Scientist: Which surface of human Neuralized-like protein 4 (NEURL4) does this minibinder cover?

The target sequence is: TLEFLENHGKNILLSNGNRTATRVASYNQGIVVINQPLVPQLLVQVRIDFLNRQWTSSLVLGVITCAPERLNFPASACALKRAAWLLRGRGVFHNGLKICEKFGPNLDTCPEGTILGLRLDSSGGLHLHVNGVDQGVAVPDVPQPCHALVDLYGQCEQVTIVNP

The starting binder is: DEKEEKIKEIILRAMELVRKGELEEALELIVEAIRLAVENKDKHLLKTAIWLIAYIARRLGDPELLEKVLELAEEAYELTEAPLIKWYIAFLERALEE

Modelled complex:
């Protein structure tokens, strides 16, 4: 069963059998990681439950390729210096370096209720799904094993893992 | 650092070319980025650049190119000691055995 790992950002409270993550303070310290590595047949989906439009930036979504159970997470995912592949706004980033200016939709404008999904294809390409619709390959070749990551940043205060 | 920013711009342009399917042109850019990053000792950018050149080389499938990319990866590993680059060296060595 997919759950968020107990190792998470300092401002996260896990609930609902560790399938719901809530950022309970500030605007950062909200990194959560899915407990199972991505494999080609696995679609990891989260629903955006609560947003606070006071902030201009919103959640970051992506993968990390190191063992997540004992990582010391930085204040935000964009500060990760280990094999991290992130979607933020409209951009795609590797370890903080922008590698694509515009990929799928702007994550900063996704409303509450949006279901965001990540999966690997058979070639190691990382796909983004938005409300069930495949947006294509965000990262063409992600090293395995890797784990899905969500940073409940800024606007994003709660997400829940949902079944496909 | 103007050199670091130049390397970042080259990598971004190479990735744009990859998304367009212009692999040979992307290869030329990423080779340049790697050599500049080695000269500048920019370990952070080398990890991204090696990832991208390894991907391009696999897509092109040319054994001679794969051998050249392996040499670049080994040079980058000596500078960075990055586990990701070591992974790509092993991956490329396996690809050449086929």
């Amino acid at each position: 069963t997919l759950e968020f790992l107990e190792n998470h950002g300092k401002n996260i409270l896990l609930s609902n059998g560790n399938r719901t993550a809530t950022r309970v303070a500030s605007y950062n310290q909200g990194i959560v990681v899915i407990n199972q590595p991505l494999v080609p047949q696995l679609l990891v989906q989260v629903r955006i439950d609560f947003l606070n439009r006071q902030w201009t930036s919103s959640l970051v979504l992506g993968v990390i390729t190191c063992a997540p159970e004992r990582l010391n997470f930085p204040a935000s995912a964009c500060a990760l210096k280990r094999a991290a592949w992130l979607l933020r706004g409209r951009g795609v980033f590797h370890n903080g370096l922008k590698i694509c200016e515009k990929f799928g939709p702007n994550l900063d404008t996704c409303p509450e209720g949006t279901i965001l999904g990540l999966r690997l294809d058979s070639s190691g390409g990382l796909h983004l799904h938005v409300n069930g619709v495949d947006q294509g390959v965000a990262v063409p070749d992600v090293p395995q094993p890797c784990h899905a990551l969500v940073d409940l940043y800024g606007q994003c205060e709660q997400v829940t893992i949902v079944n496909p | 650092d103007e050199k670091e920013e130049k390397i970042k711009e080259i990598i971004l342009r190479a990735m744009e070319l990859v998304r367009k399917g212009e692999l040979e042109e992307a290869l030329e850019l990423i080779v340049e980025a790697i050599r500049l990053a080695v000269e500048n000792k920019d370990k952070h950018l080398l990890k991204t650049a090696i990832w991208l050149i390894a991907y391009i080389a696999r897509r092109l499938g040319d054994p001679e190119l794969l051998e050249k990319v392996l040499e670049l990866a080994e040079e980058a590993y000596e500078l960075t000691e990055a586990p990701l680059i070591k992974w790509y060296i092993a991956f490329l060595e396996r690809a050449l055995e086929e």

Colleague: It covers strand residues W85, H94 and L97 to C100 of the target, plus a loop running from V137 to P143. The binder reaches them mainly through helices 1 and 3. Every structure and outcome here is computed, and nothing is measured.

Scientist: Is the first candidate, T to S at position 48, worse at binding than the start?

Colleague: Yes, it is predicted to be worse. In helix 3, T48 hydrogen-bonds to target H94 and rests against target L97. With serine, the binder cannot be placed reliably. Serine keeps the hydroxyl, so the missing methyl may matter.

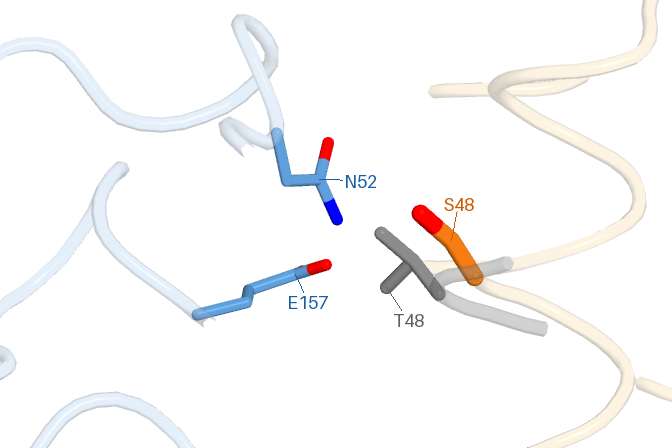
T to S at position 48, with the old binder overlaid on the new pose, the old side chain gray, the new orange, and target N52 and E157 blue. Dashes in these pictures mark polar contacts in a single prediction; the text counts only contacts that most of the models share.

Scientist: With K to A at position 47, is binding tightened or loosened?

Colleague: Seemingly neither, in the prediction, so we keep the start. This helix 3 lysine only grazes target K81 and H94, and alanine makes no lasting contact.

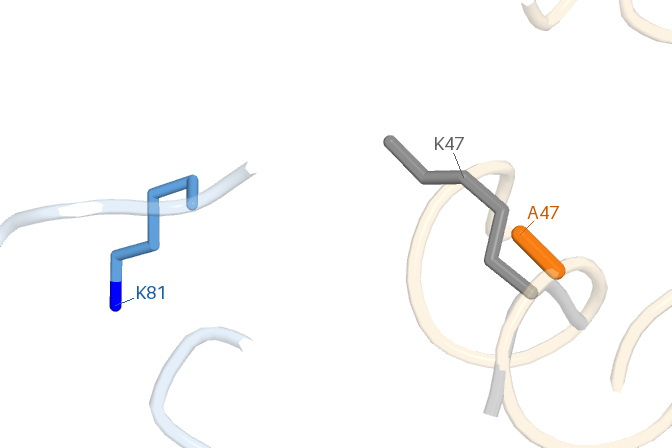
K to A at position 47, with target K81.

Scientist: What does K to V at position 47 do to affinity?

Colleague: It raises predicted affinity greatly, giving the best design so far. Valine merely brushes target N95, so the contacts don't explain the gain. Given the alanine result, removing the charge seems insufficient by itself.

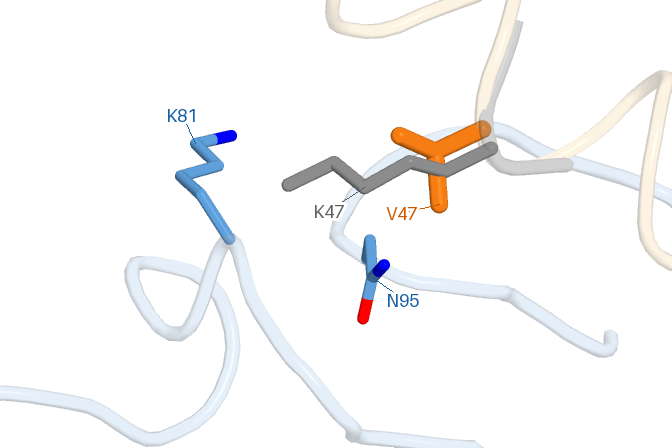
K to V at position 47, with target K81 and N95.

Scientist: Is H to Q at position 44 worse than the best design so far?

Colleague: No, it is predicted to bind better, and it carries forward. Both residues hydrogen-bond from helix 3 to the backbone of target N95 and lie against target K81, though glutamine gives up the packing against N95. Its flexible amide may fit that polar edge more comfortably.

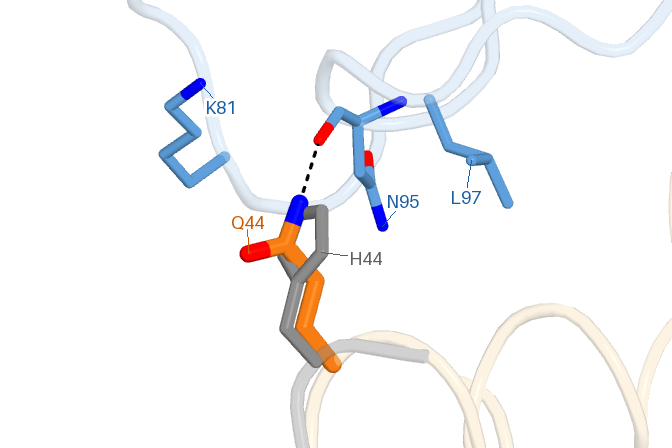
H to Q at position 44, with target K81, N95 and L97.

Scientist: With P to Y at position 83 and W to H at position 87, is binding tightened or loosened?

Colleague: Greatly loosened, by the look of the prediction, so both are dropped. In helix 5, tyrosine loses proline's faint touch on target R82, while histidine still meets target P143. Binder T48 and W51 also lose their hydrogen bonds to target H94 and the D141 backbone, respectively. Neither substitution can be blamed alone.

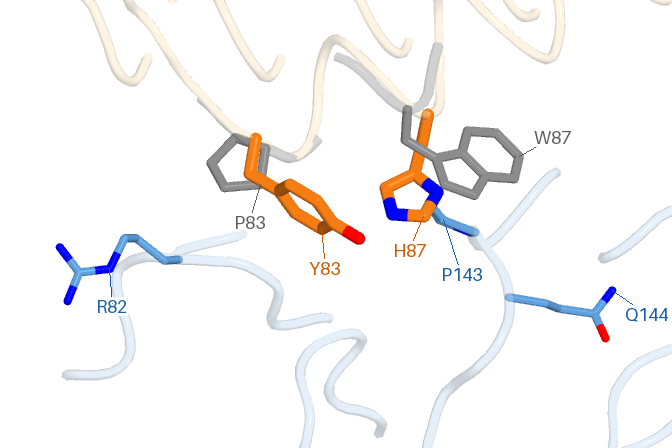
P to Y at position 83 and W to H at position 87, with target R82, P143 and Q144.

Scientist: What do I to F at position 11 and L to W at position 84 do to affinity?

Colleague: They lower computed affinity sharply, and neither stays. In helix 1, F11 keeps target L97 and adds I99. In helix 5, W84 trades target W85 and P143 for R82 and A83. Binder L12 and M15 lose some packing, suggesting that the added bulk unseats helix 1.

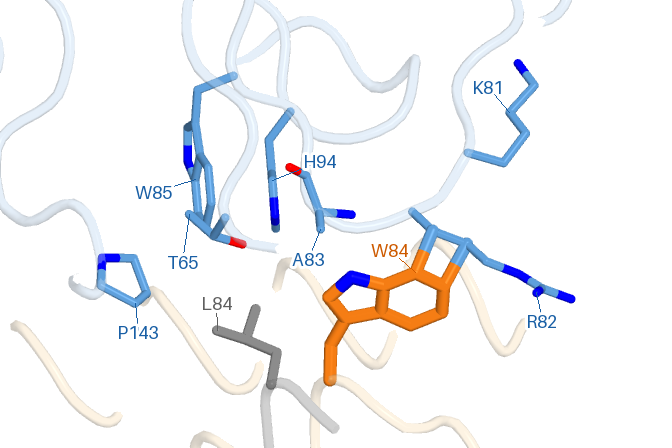
L to W at position 84, with target R82, A83, W85 and P143.

Scientist: Is the candidate with A to D at position 82 and W to Y at position 87 a worse binder?

Colleague: No, it is predicted to be better, and both are kept. The loop alanine has no regular partner, whereas aspartate just reaches target R82, whose positive charge may attract it. Tyrosine preserves tryptophan's contact with target P143. The credit belongs to the pair.

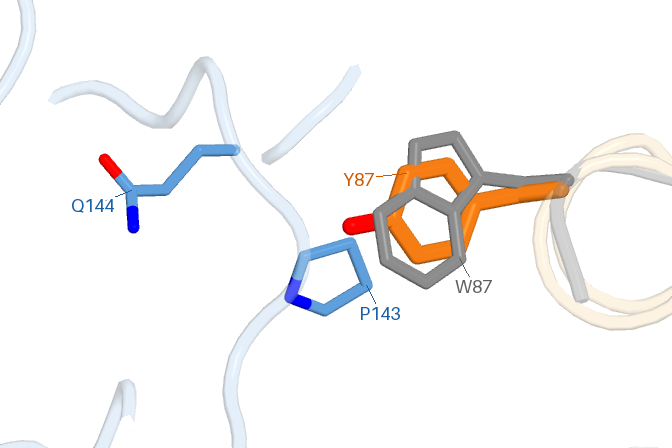
W to Y at position 87, with target P143 and Q144.

Scientist: With M to K at position 15 and Y to W at position 87, does binding tighten or loosen?

Colleague: It is predicted to loosen greatly, so neither is adopted. Binder M15, in helix 1, covers target I99 and P140, and Y87 meets target P143, but the candidate has no dependable pose. Tryptophan at 87 is tolerated earlier, so I suspect the charge on a nonpolar patch, though lysine isn't tested alone.

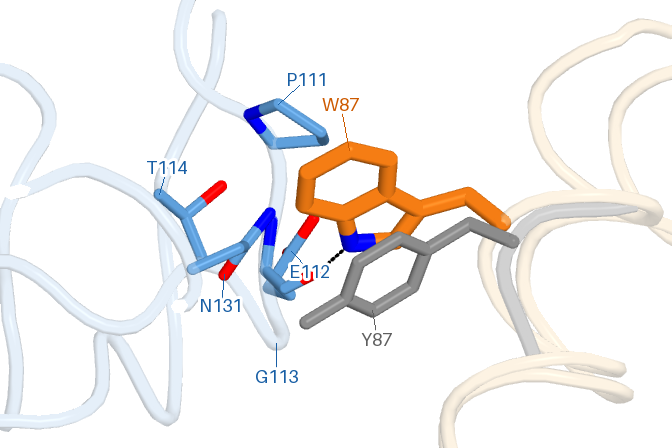
Y to W at position 87, with the old binder overlaid on the new pose and target P111 to T114 and N131 drawn.

Scientist: What does F to R at position 91 do to affinity?

Colleague: It raises the modelled affinity, and arginine stays. Phenylalanine in helix 5 has no consistent contact, whereas arginine forms a salt bridge with target D141. Nearby hydrogen bonds rearrange too, and binder Y87 gains one to the backbone of target Q144, so the bridge need not be the cause.

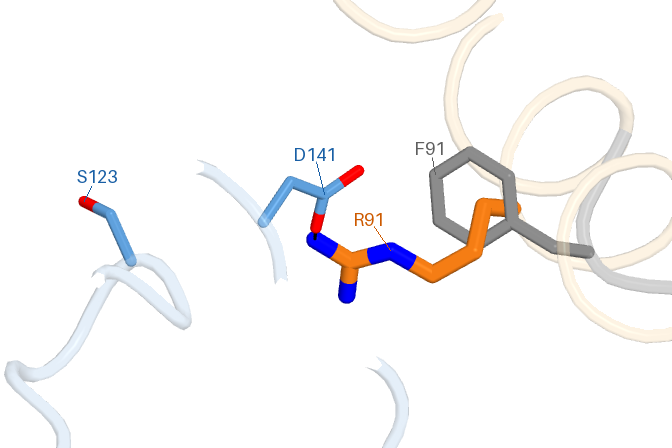
F to R at position 91, with target S123 and D141.

Scientist: Is L to E at position 84 worse than the best design so far?

Colleague: No, predicted binding is equivalent, so leucine remains. Glutamate keeps target P143 and exchanges packing against target W85 for a hydrogen bond to H94, perhaps an even trade.

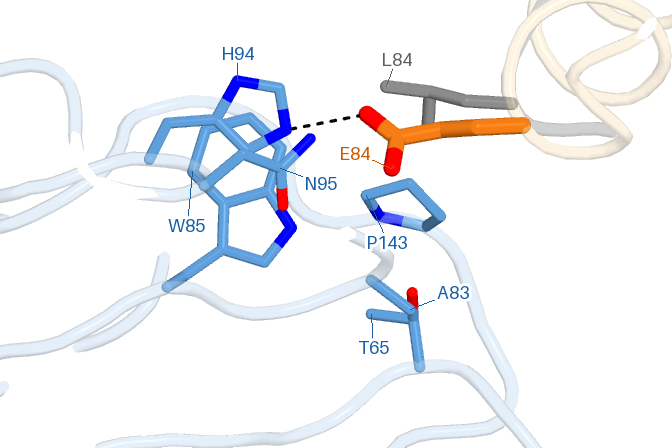
L to E at position 84, with target W85, H94 and P143.

Scientist: With R to Y at position 58, is binding tightened or loosened?

Colleague: Slightly loosened, going by the prediction, so we keep arginine. Its salt bridge from helix 3 to target D141 disappears, and tyrosine finds no stable partner. A new bridge between binder D82 and target R82 may soften the loss.

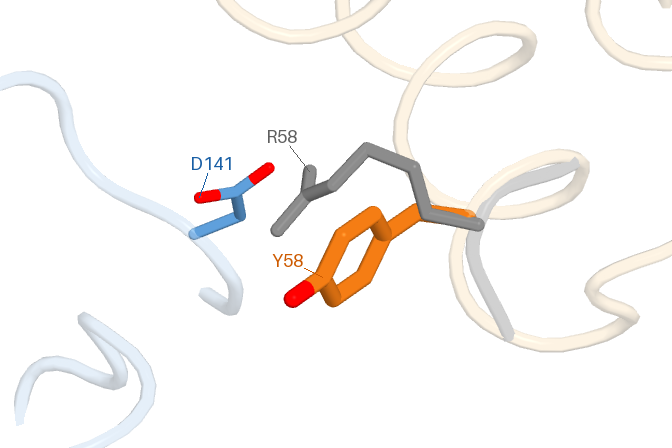
R to Y at position 58, with target D141.

Scientist: What does L to D at position 84 do to affinity?

Colleague: It raises predicted affinity and joins the best design so far. Aspartate leaves target W85, keeps P143 and hydrogen-bonds to T65, while the backbone of binder T80 gains a hydrogen bond to target R82. Glutamate brings the same charge without benefit, so the shorter reach probably matters.

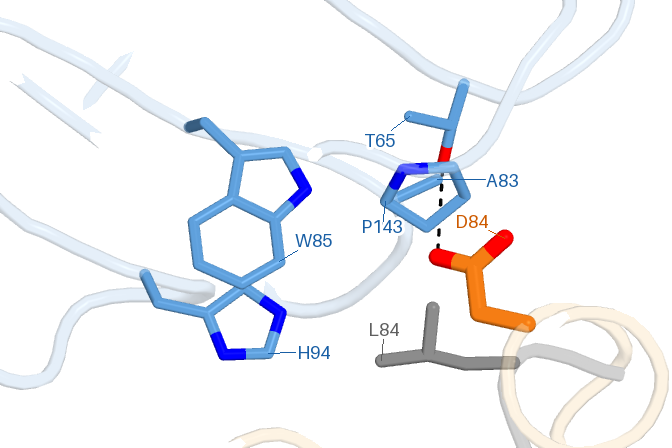
L to D at position 84, with target T65, W85 and P143.

Scientist: Is the candidate with W to L at position 51 worse at binding?

Colleague: Yes, it is predicted to be far worse, and tryptophan stays. From helix 3, its indole spans target W85, I99, V139 and P140 and hydrogen-bonds to the D141 backbone. Leucine retains only W85. It cannot donate that bond and is probably too small to fill the site.

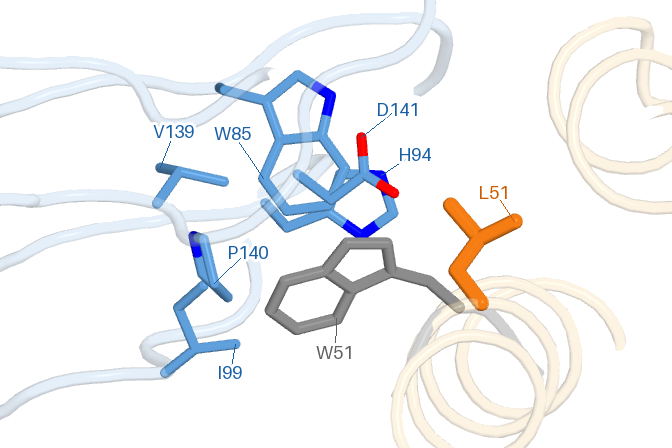
W to L at position 51, with target W85, I99 and V139 to D141.

Scientist: With R to N at position 91, does binding tighten or loosen?

Colleague: Seemingly neither, as modelled, so arginine remains. Asparagine only skims target D141, and hydrogen bonds shift elsewhere. The salt bridge therefore looks dispensable, and the earlier gain may owe more to replacing phenylalanine with something polar.

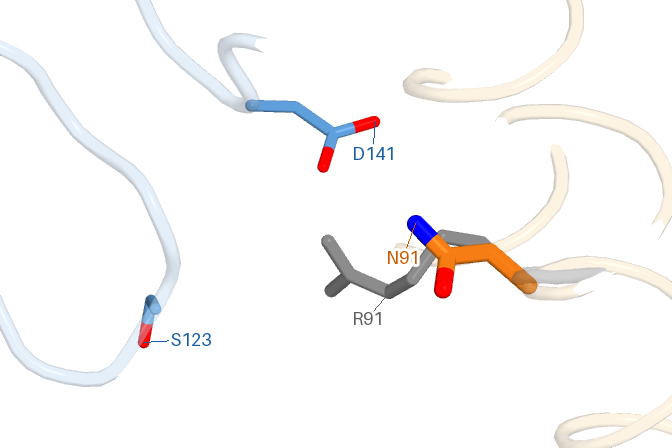
R to N at position 91, with target S123 and D141.

Scientist: What do M to I at position 15 and W to Y at position 51 do to affinity?

Colleague: They lower expected affinity greatly, and both are discarded. Isoleucine holds target I99 but loses P140. Tyrosine keeps target W85, V139 and P140, but loses I99 and the D141 backbone bond. Binder I11 and L12 also lose contacts along the target strand. Either substitution, or both, could be responsible.

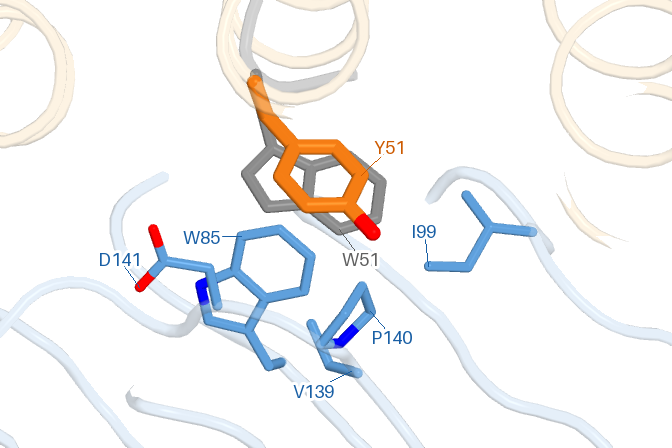
W to Y at position 51, with target W85, I99 and V139 to D141.

Scientist: Which candidate is best overall?

Colleague: The one carrying Q44, V47, D82, D84, Y87 and R91. It is predicted to bind far better than the start, with a confidently modelled interface.

Its sequence is: DEKEEKIKEIILRAMELVRKGELEEALELIVEAIRLAVENKDKQLLVTAIWLIAYIARRLGDPELLEKVLELAEEAYELTEDPDIKYYIARLERALEE

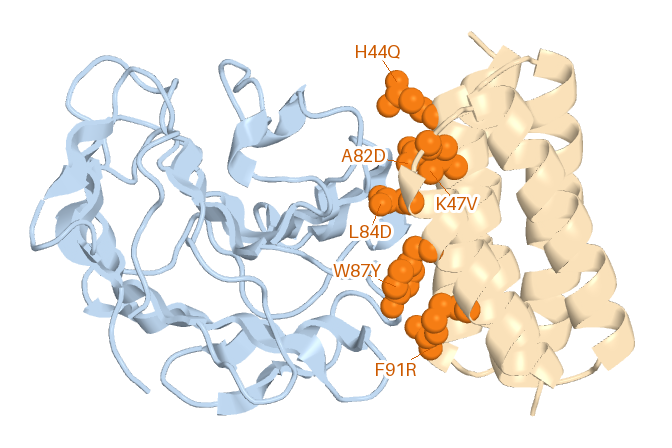
The final complex, with the target pale blue, the binder pale orange and side chains that differ from the start as orange spheres.

Scientist: So what does this target want from a binder?

Colleague: The predictions favor a nonpolar center, with binder I11, L12, M15 and L45 over the target strand, tryptophan at 51 spanning strands and loop, and threonine at 48 beside target H94. They also favor valine at 47, for unclear reasons.

Around that center they favor polar side chains: glutamine at 44, aspartate at 84 near target T65, aspartate at 82 together with tyrosine at 87, and arginine or asparagine at 91. Arginine at 58, facing target D141, is mildly preferred.

They argue against shrinking binder positions 48 or 51. More tentatively, because those substitutions come in pairs, they also disfavor replacing M15, adding bulky aromatics at 11 and 84, and combining tyrosine at 83 with histidine at 87.